Client: The target is a PilZ domain-containing protein from Solibacillus: MAFKRTEGFRFTFGIPIEANFTELINGKQEQLEVVKYPCEIIDVSPHGMKMFSSREIGENNNNLVQLELEFILDEVLIKAIGDIVWKKKYGDKFQYGLIFENQPGIEELIVSELKVRRRKEVGRK

The starting antibody Fv, numbered sequentially along each chain, is: VH: QVQLVQSGAEVKKPGASVKVSCKASGYNIKYYLMNWMRQAPGQGLEWMGWIYGDLDYAKYADKFQGRVTFTLDTSISTAYMELSRLRSDDTAVYYCARSKPTPMDDVYWGQGTLVTVSS VL: DVVMTQSPLSLPVTLGQPASISCRSSQSLVTALGPNQLHWYLQKPGQSPQLLIYKASNRASGVPDRFSGSGSGTDFTLKISRVEAEDVGVYYCMQSLHSLYTFGQGTKLEIK

Co-folded model of the target and the binder:
């Protein structure tokens, strides 16, 4: 089928978007209280994102660590599960590249929110 | 409608390199994983890694680190796998396959490319 | 470093009889989304591999309902309720944690 113009589009923000994430160990939040860490989203696509965080996210040999990202592109709070595919150190912060897990409707939601955001930013890029 | 067409069979000497192409149609190759697998004669499937244009990143299975390079040319919708310092045990059929990070019913495979390494 | 182990490696079956293939992973394949990151492929003679089952139990498009997958965590099973001649080939389980893929050794299904 034909691709929609914004489908698969990676959107880079002029000012990184403030967001939060929680760490999930083997698919679960293991702490009694949810701990949310701040992050700054540099860019996003329907399939993943790049972000900064001061939190060093560690890998455990016997445990899967995934992130639940919470962010707003236009008006809707989006919750997406992401897997870290790379990490780079930048001073006292880290930059992470993430791939989103497939979730029903998540790609379409991201696309629709980015379309509205892009219309509000006409003339930029 | 999605189709992956690979380059033709190759014969190489030990120590040489081979570059296999995988031309995609029916979708934008930047926004999906392109996996590479191989299968030696009479043996099972072996994952070599993937390239993901959206993050401009390639991940390689440990066995192939340092010998394999994946690239994309999005202008011609083509993925490449280059394997260097070939050995006779690199003789295999090499496959490209498109997927999302978690495979679903939209996984597509190329037809395979036989690479024979012999002296 | 996930190791996938299949059994049996060779499976001769009489037409019309059921078949069962086991796959075990060295670590749990459960993720935050719940579905197990375990998939089944069939490679028919002379063909590229084709997806049969994704996320442990979901049949891919066009796969007959005589194929079913089950299991969770580390232990998974592919079942064929009534084997047909077209089911001949090599069956692979494959894990996809962190988008790192590992195939089992394969199970060659043959008609007796």
């Amino acid at each position: 089928m034909a691709f929609k113009r914004t489908e698969g589009f990676r959107f880079t923000f002029g000012i990184p978007i403030e967001a939060n994430f929680t760490e999930l160990i083997n698919g679960k939040q293991e702490q009694l209280e949810v701990v949310k860490y701040p992050c700054e989203i540099i860019d996003v696509s329907p399939h993943g994102m790049k972000m900064f965080s001061s939190r060093e996210i560690g890998e455990n040999n016997n445990n899967l660590v995934q992130l639940e990202l919470e962010f707003i592109l236009d008006e809707v709070l989006i919750k997406a599960i992401g897997d870290i595919v790379w990490k780079k150190k930048y001073g006292d912060k880290f930059q992470y590249g993430l791939i989103f897990e497939n979730q029903p409707g998540i790609e379409e939601l991201i696309v629709s929110e980015l379309k509205v955001r892009r219309r509000k930013e006409v003339g930029r890029k | 409608q999605v189709q992956l067409v690979q380059s033709g069979a190759e014969v190489k000497k030990p120590g040489a390199s081979v570059k296999v192409s995988c031309k995609a149609s029916g979708y934008n190759i930047k926004y999906y994983l392109m996996n590479w697998m191989r299968q030696a004669p009479g043996q099972g499937l072996e994952w070599m890694g993937w390239i993901y244009g959206d993050l401009d990143y390639a991940k390689y299975a440990d066995k192939f680190q340092g010998r394999v390079t994946f690239t994309l040319d999005t202008s011609i919708s083509t993925a490449y796998m280059e394997l260097s310092r070939l050995r006779s045990d690199d003789t295999a059929v090499y496959y490209c396959a498109r997927s999302k990070p978690t495979p679903m019913d939209d996984v597509y495979w190329g037809q395979g490319t036989l690479v024979t390494v012999s002296s | 470093d996930v190791v996938m182990t299949q059994s049996p490696l060779s499976l001769p079956v009489t037409l019309g009889q059921p078949a069962s293939i086991s796959c075990r992973s060295s670590q749990s394949l459960v993720t935050a989304l719940g579905p197990n990151q375990l998939h089944w492929y069939l490679q028919k003679p002379g063909q590229s591999p084709q997806l049969l089952i994704y996320k442990a139990s979901n049949r891919a498009s066009g796969v007959p309902d005589r194929f079913s997958g089950s299991g969770s965590g580390t232990d998974f099973t592919l079942k064929i309720s009534r084997v047909e001649a077209e089911d001949v080939g090599v069956y692979y389980c494959m894990q996809s944690l962190h988008s790192l893929y590992t195939f089992g050794q394969g199970t060659k299904l043959e008609i007796k």

Consultant: All structures and outcomes here are computed predictions, and none has been confirmed by experiment.

Client: What happens with VL A32V/H98G?

Consultant: VL Ala32 rests against target Gly27 and Ile81, its backbone hydrogen-bonded to Gln66, while VL His98 contacts target Leu64. The variant ranks worse than the start. It has no reliable modelled placement, so contacts cannot explain the drop, and neither swap can be singled out.

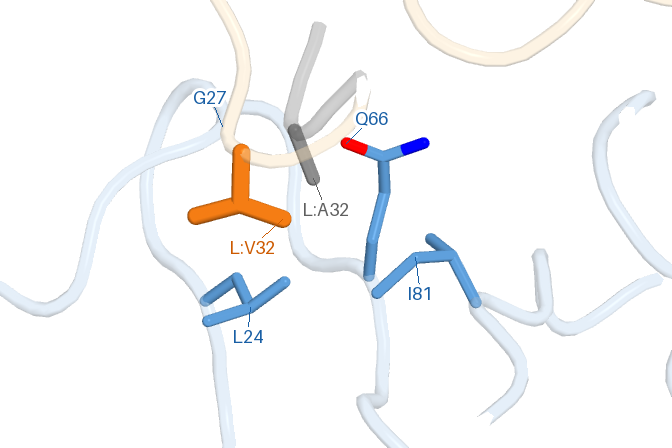
VL A32V is shown with the old side chain gray, the new one orange, and target Gly27, Gln66 and Ile81 blue. Here and below, any dashes link polar atoms that lie close in one sampled model; the description keeps to bonds found in a majority of the models.

Client: And VH D54E?

Consultant: VH Asp54 makes a salt bridge and backbone hydrogen bond with target Arg10, plus a hydrogen bond to Ser45. The ranking is essentially unchanged, so the starting design stays. Glutamate keeps the salt bridge and the Ser45 bond, suggesting that retaining the charge makes its extra length tolerable.

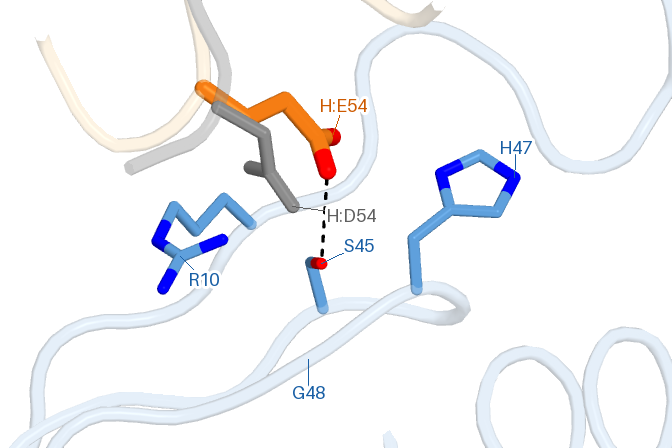
VH D54E is shown beside target Arg10 and Ser45.

Client: What about VH L55T?

Consultant: VH Leu55 lies against target Lys50 and Ile99. This variant is predicted to bind far worse and cannot be placed confidently. The shorter, more polar threonine may fail to cover that patch.

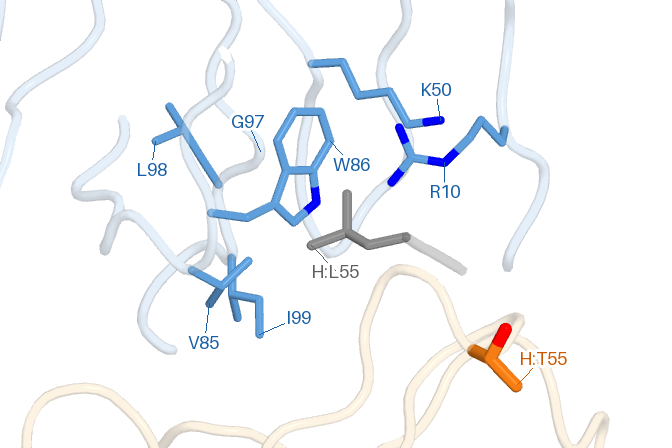
VH L55T is overlaid on the earlier design's pose, near target Arg10, Lys50 and Ile99.

Client: How does VL S99H fare?

Consultant: VL Ser99 has no consistent contact with the target. The calculation favors the swap, making this the best design so far. Histidine hydrogen-bonds to target Asp83 and reaches Val85 and Ile99, probably filling space that serine leaves empty. VH Lys59 also replaces VH Tyr57 in bonding to the backbone of target Val85.

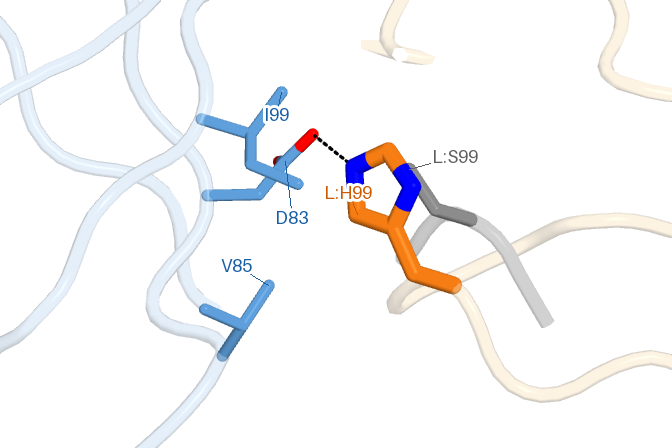
VL S99H appears with target Asp83, Val85 and Ile99.

Client: With that carried forward, what does VH Y52L/VL L33W do?

Consultant: VH Tyr52 touches target Ile99, and VL Leu33 sits against target Ile81, Glu101 and Gln103. Together the swaps are predicted to be severely damaging. No dependable pose emerges, so losing one ring or crowding in another is only a possible explanation.

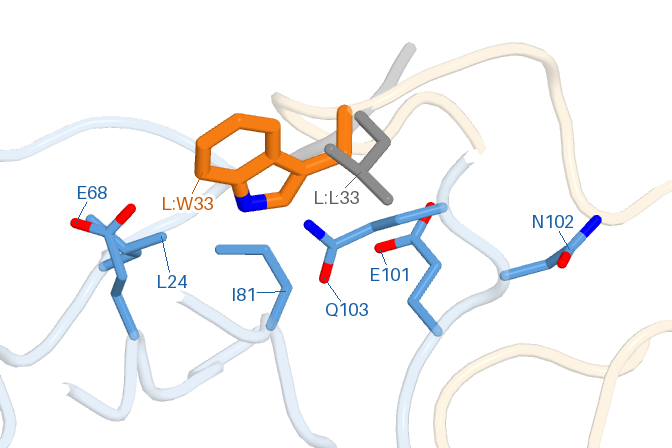
VL L33W is overlaid on the earlier design's pose, near target Ile81, Glu101 and Gln103.

Client: What about VL A32V/H98G now that VL His99 is present?

Consultant: VL Ala32 still meets target Gly27, Gln66 and Ile81, and VL His98 meets target Leu64. This time the pair is predicted to be tolerated, with little change, and is not kept. Valine adds contact with target Leu24 while glycine only grazes Leu64. The added grip of VL His99 may cushion the swaps.

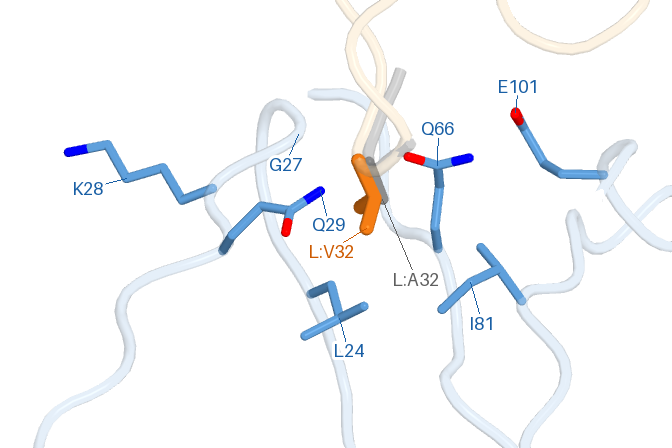
VL A32V is drawn among target Leu24, Gly27, Gln66 and Ile81.

Client: And VH L55Q/VL T31Y?

Consultant: VH Leu55 now leans on target Arg10 and Lys50; VL Thr31 touches target Leu64 and hydrogen-bonds to Glu101. The variant ranks far worse and has no trustworthy pose. Glutamine's polarity, tyrosine's bulk or both could be responsible.

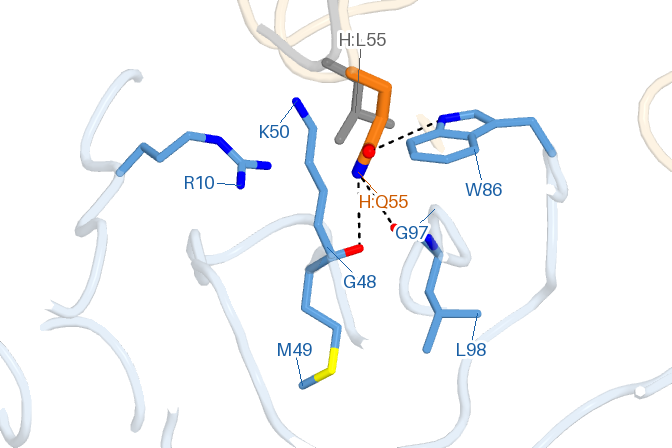
VH L55Q is shown near target Arg10, Lys50 and Trp86.

Client: What does VL A32S do?

Consultant: The methyl group of VL Ala32 nestles against target Gly27 and Ile81. With serine, the design is predicted to bind worse. The backbone bond to target Gln66 survives but the packing goes, suggesting that this spot suits a nonpolar group better than a hydroxyl.

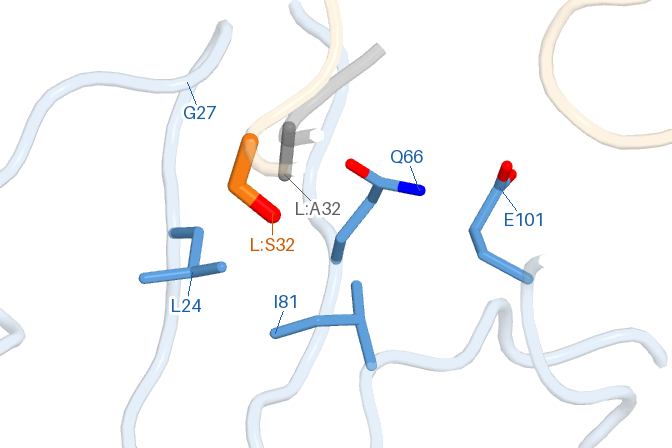
VL A32S appears beside target Gly27, Gln66 and Ile81.

Client: How about VH K59R?

Consultant: VH Lys59 lies along target Val85 and hydrogen-bonds to its backbone. Arginine is disfavored by the calculation. It only brushes target Ile84 and Val85, and VL His99 loses its Val85 contact too. Despite the same charge, its broad, flat tip apparently fits less well.

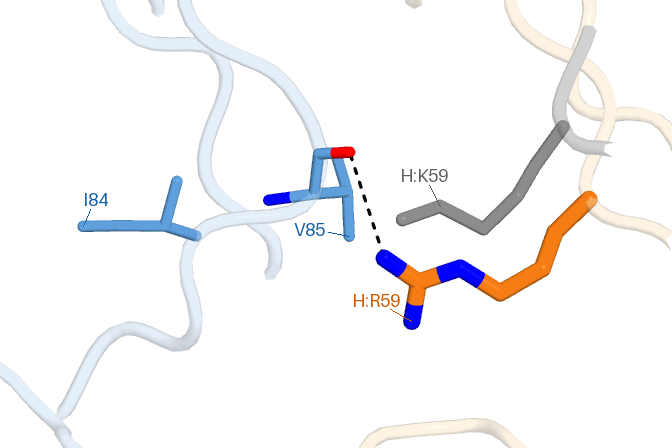
VH K59R is drawn with target Ile84 and Val85.

Client: And VL L33E?

Consultant: VL Leu33 covers target Ile81, Glu101 and Gln103. Binding is predicted to be far worse. Glutamate loses the contact with target Ile81 and puts a negative charge beside Glu101, so repulsion probably compounds the loss of hydrophobic packing.

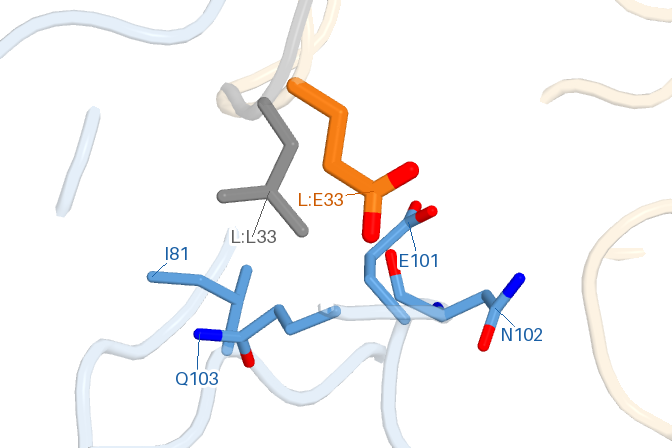
VL L33E is shown with target Ile81, Glu101 and Asn102.

Client: What happens with VH L55V?

Consultant: This replaces the leucine resting on target Arg10 and Lys50, and it ranks worse. Valine only skims target Arg10, Trp86 and Leu98. Being nonpolar seems insufficient here without leucine's reach.

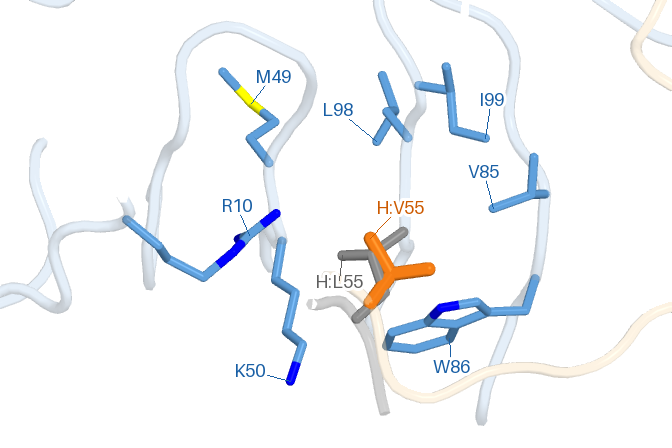
VH L55V appears among target Arg10, Lys50, Trp86 and Leu98.

Client: How does VH D54N fare?

Consultant: VH Asp54 holds target Arg10 through a salt bridge and a backbone hydrogen bond. The calculation strongly disfavors asparagine and gives no reliable placement. Since the similarly sized amide fares poorly while glutamate is tolerated in the starting design, charge probably matters more than length.

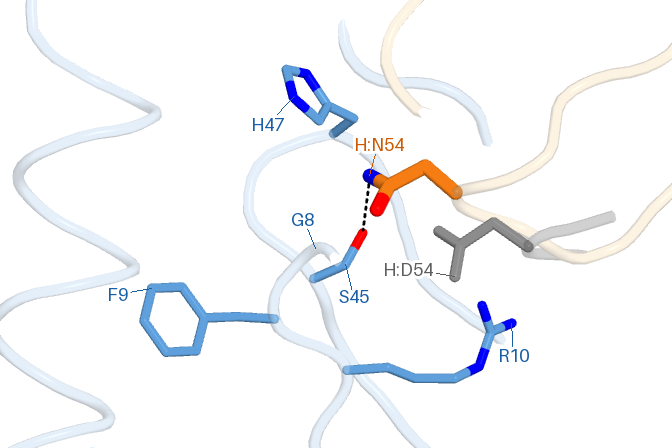
VH D54N is drawn near target Arg10, Ser45 and His47.

Client: What about VL L33H?

Consultant: Again the leucine against target Ile81, Glu101 and Gln103 is replaced. The variant is predicted to bind worse. Histidine still touches target Ile81 and hydrogen-bonds to Gln103, but leaves Glu101, and some contacts with Leu64 and Val85 disappear elsewhere. The new bond apparently cannot make up for a poorer fit.

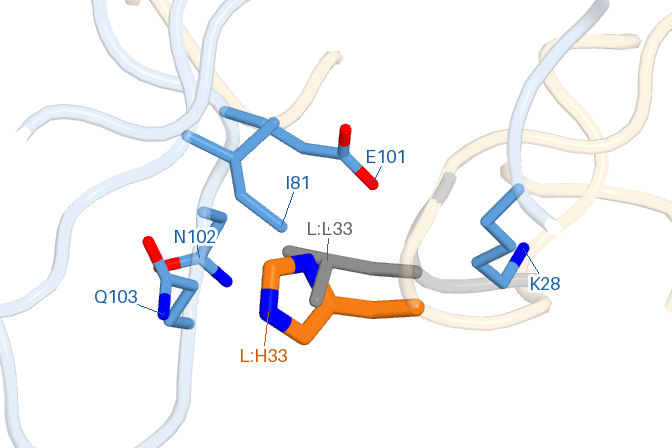
VL L33H is shown beside target Ile81, Glu101 and Gln103.

Client: And VH P103S?

Consultant: VH Pro103, in CDR-H3, sits against target Asn102. This variant ranks better and becomes the best design so far. Serine hardly reaches Asn102, but neighboring VH Thr102 gains contact with target His47 and a hydrogen bond to Glu107. Removing proline's constraint may let the loop settle more favorably, despite lost hydrogen bonds to target Asn102 and Asp83.

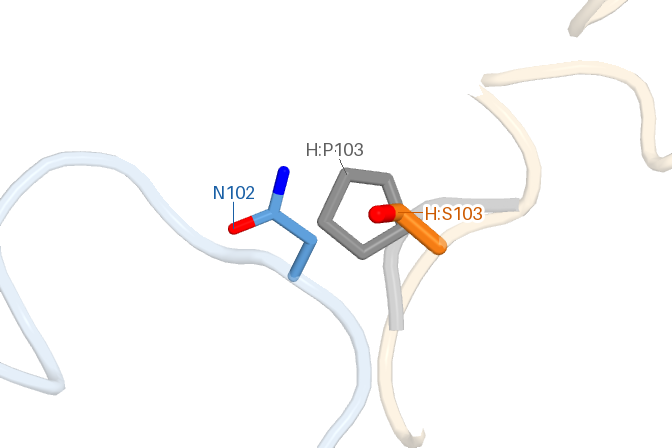
VH P103S appears next to target Asn102.

Client: Building on that, what does VH K100Y/VL H98G do?

Consultant: VH Lys100 has no stable target contact at this point, while VL His98 touches target Leu64 and bonds to the backbone of Val65. The pair is predicted to be advantageous, and both swaps are kept. Tyrosine lies against target Arg5, His47 and Glu107, hydrogen-bonding to the latter two, and VH Tyr32 and Ser103 gain bonds to target Arg5. Glycine makes scant contact. Tyrosine's ring and hydroxyl offer a plausible explanation, but no variant isolates either swap.

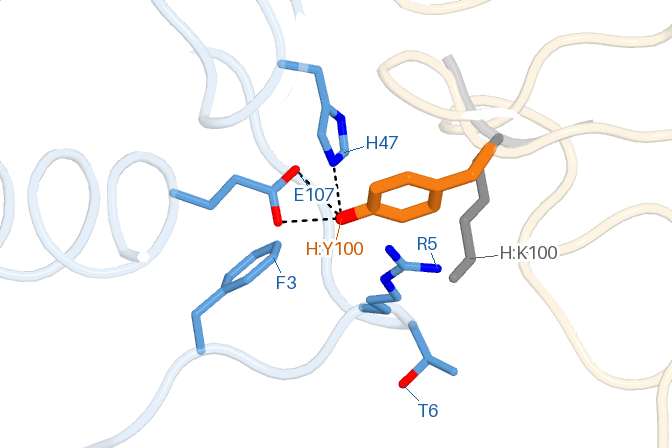
VH K100Y is drawn with target Arg5, His47 and Glu107.

Client: How about VH Y32D/P101N?

Consultant: VH Tyr32 bonds to the backbone of target Arg5, and VH Pro101 rests on target His47. The variant ranks far worse than the best design so far. Without a credible pose the cause is uncertain, though both swaps replace rings with small polar groups and may disturb the same patch.

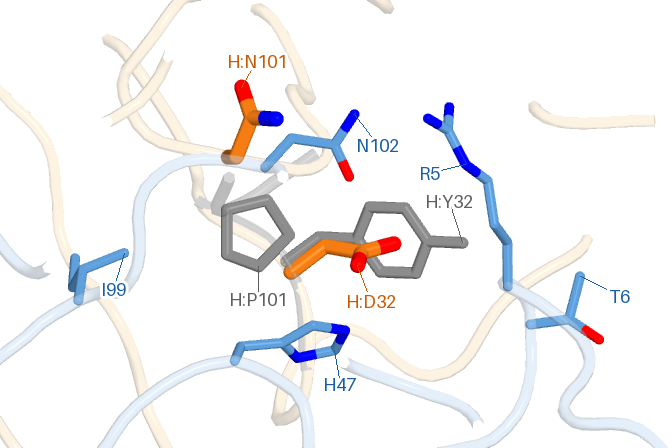
VH Y32D/P101N is overlaid on the earlier design's pose, near target Arg5 and His47.

Client: And VH D105T/VL L33D?

Consultant: VH Asp105 forms a salt bridge with target Arg5, and VL Leu33 contacts target Ile81, Glu101 and Gln103. The combination is predicted to be highly damaging. Threonine merely grazes target Phe3, and the salt bridge and two other bonds to Arg5 vanish. The new aspartate sits near the like-charged target Glu101. Lost attraction and added repulsion may both contribute.

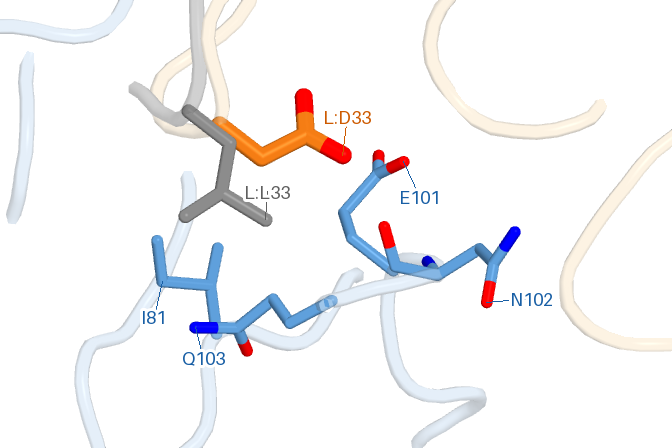
VL L33D is shown near target Ile81, Glu101 and Gln103.

Client: Which design is best overall?

Consultant: The one carrying VH K100Y/P103S and VL H98G/S99H, which ranks far better than the start and has a confidently predicted interface: VH: QVQLVQSGAEVKKPGASVKVSCKASGYNIKYYLMNWMRQAPGQGLEWMGWIYGDLDYAKYADKFQGRVTFTLDTSISTAYMELSRLRSDDTAVYYCARSYPTSMDDVYWGQGTLVTVSS VL: DVVMTQSPLSLPVTLGQPASISCRSSQSLVTALGPNQLHWYLQKPGQSPQLLIYKASNRASGVPDRFSGSGSGTDFTLKISRVEAEDVGVYYCMQSLGHLYTFGQGTKLEIK

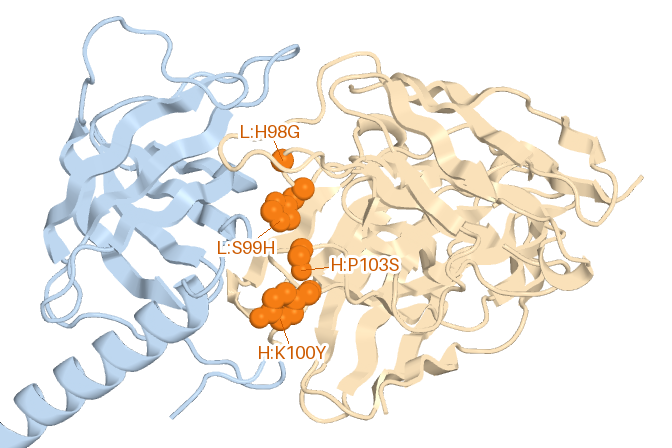
The whole final complex is shown with the target pale blue, the binder pale orange, and side chains differing from the start as orange spheres.

Client: So what does this target want from a binder?

Consultant: The predictions favor a negative charge at VH 54 facing target Arg10, leucine at VH 55 reaching target Arg10, Lys50 and Ile99, and lysine at VH 59 for the backbone of target Val85. Around target Arg5, His47 and Glu107, they favor serine over proline at VH 103, along with VH Tyr32, Tyr100, Pro101 and Asp105, although those four are judged only through paired swaps.

On VL, they favor a small nonpolar residue at 32 and leucine at 33, both against target Ile81, and histidine at 99 to reach target Asp83 and Ile99. With that histidine present, VL 98 can apparently do without a side chain.

The calculation disfavors neutralizing VH 54, shorter side chains at VH 55, arginine at VH 59 and polar replacements at VL 32 or 33, especially an acid at VL 33 beside target Glu101.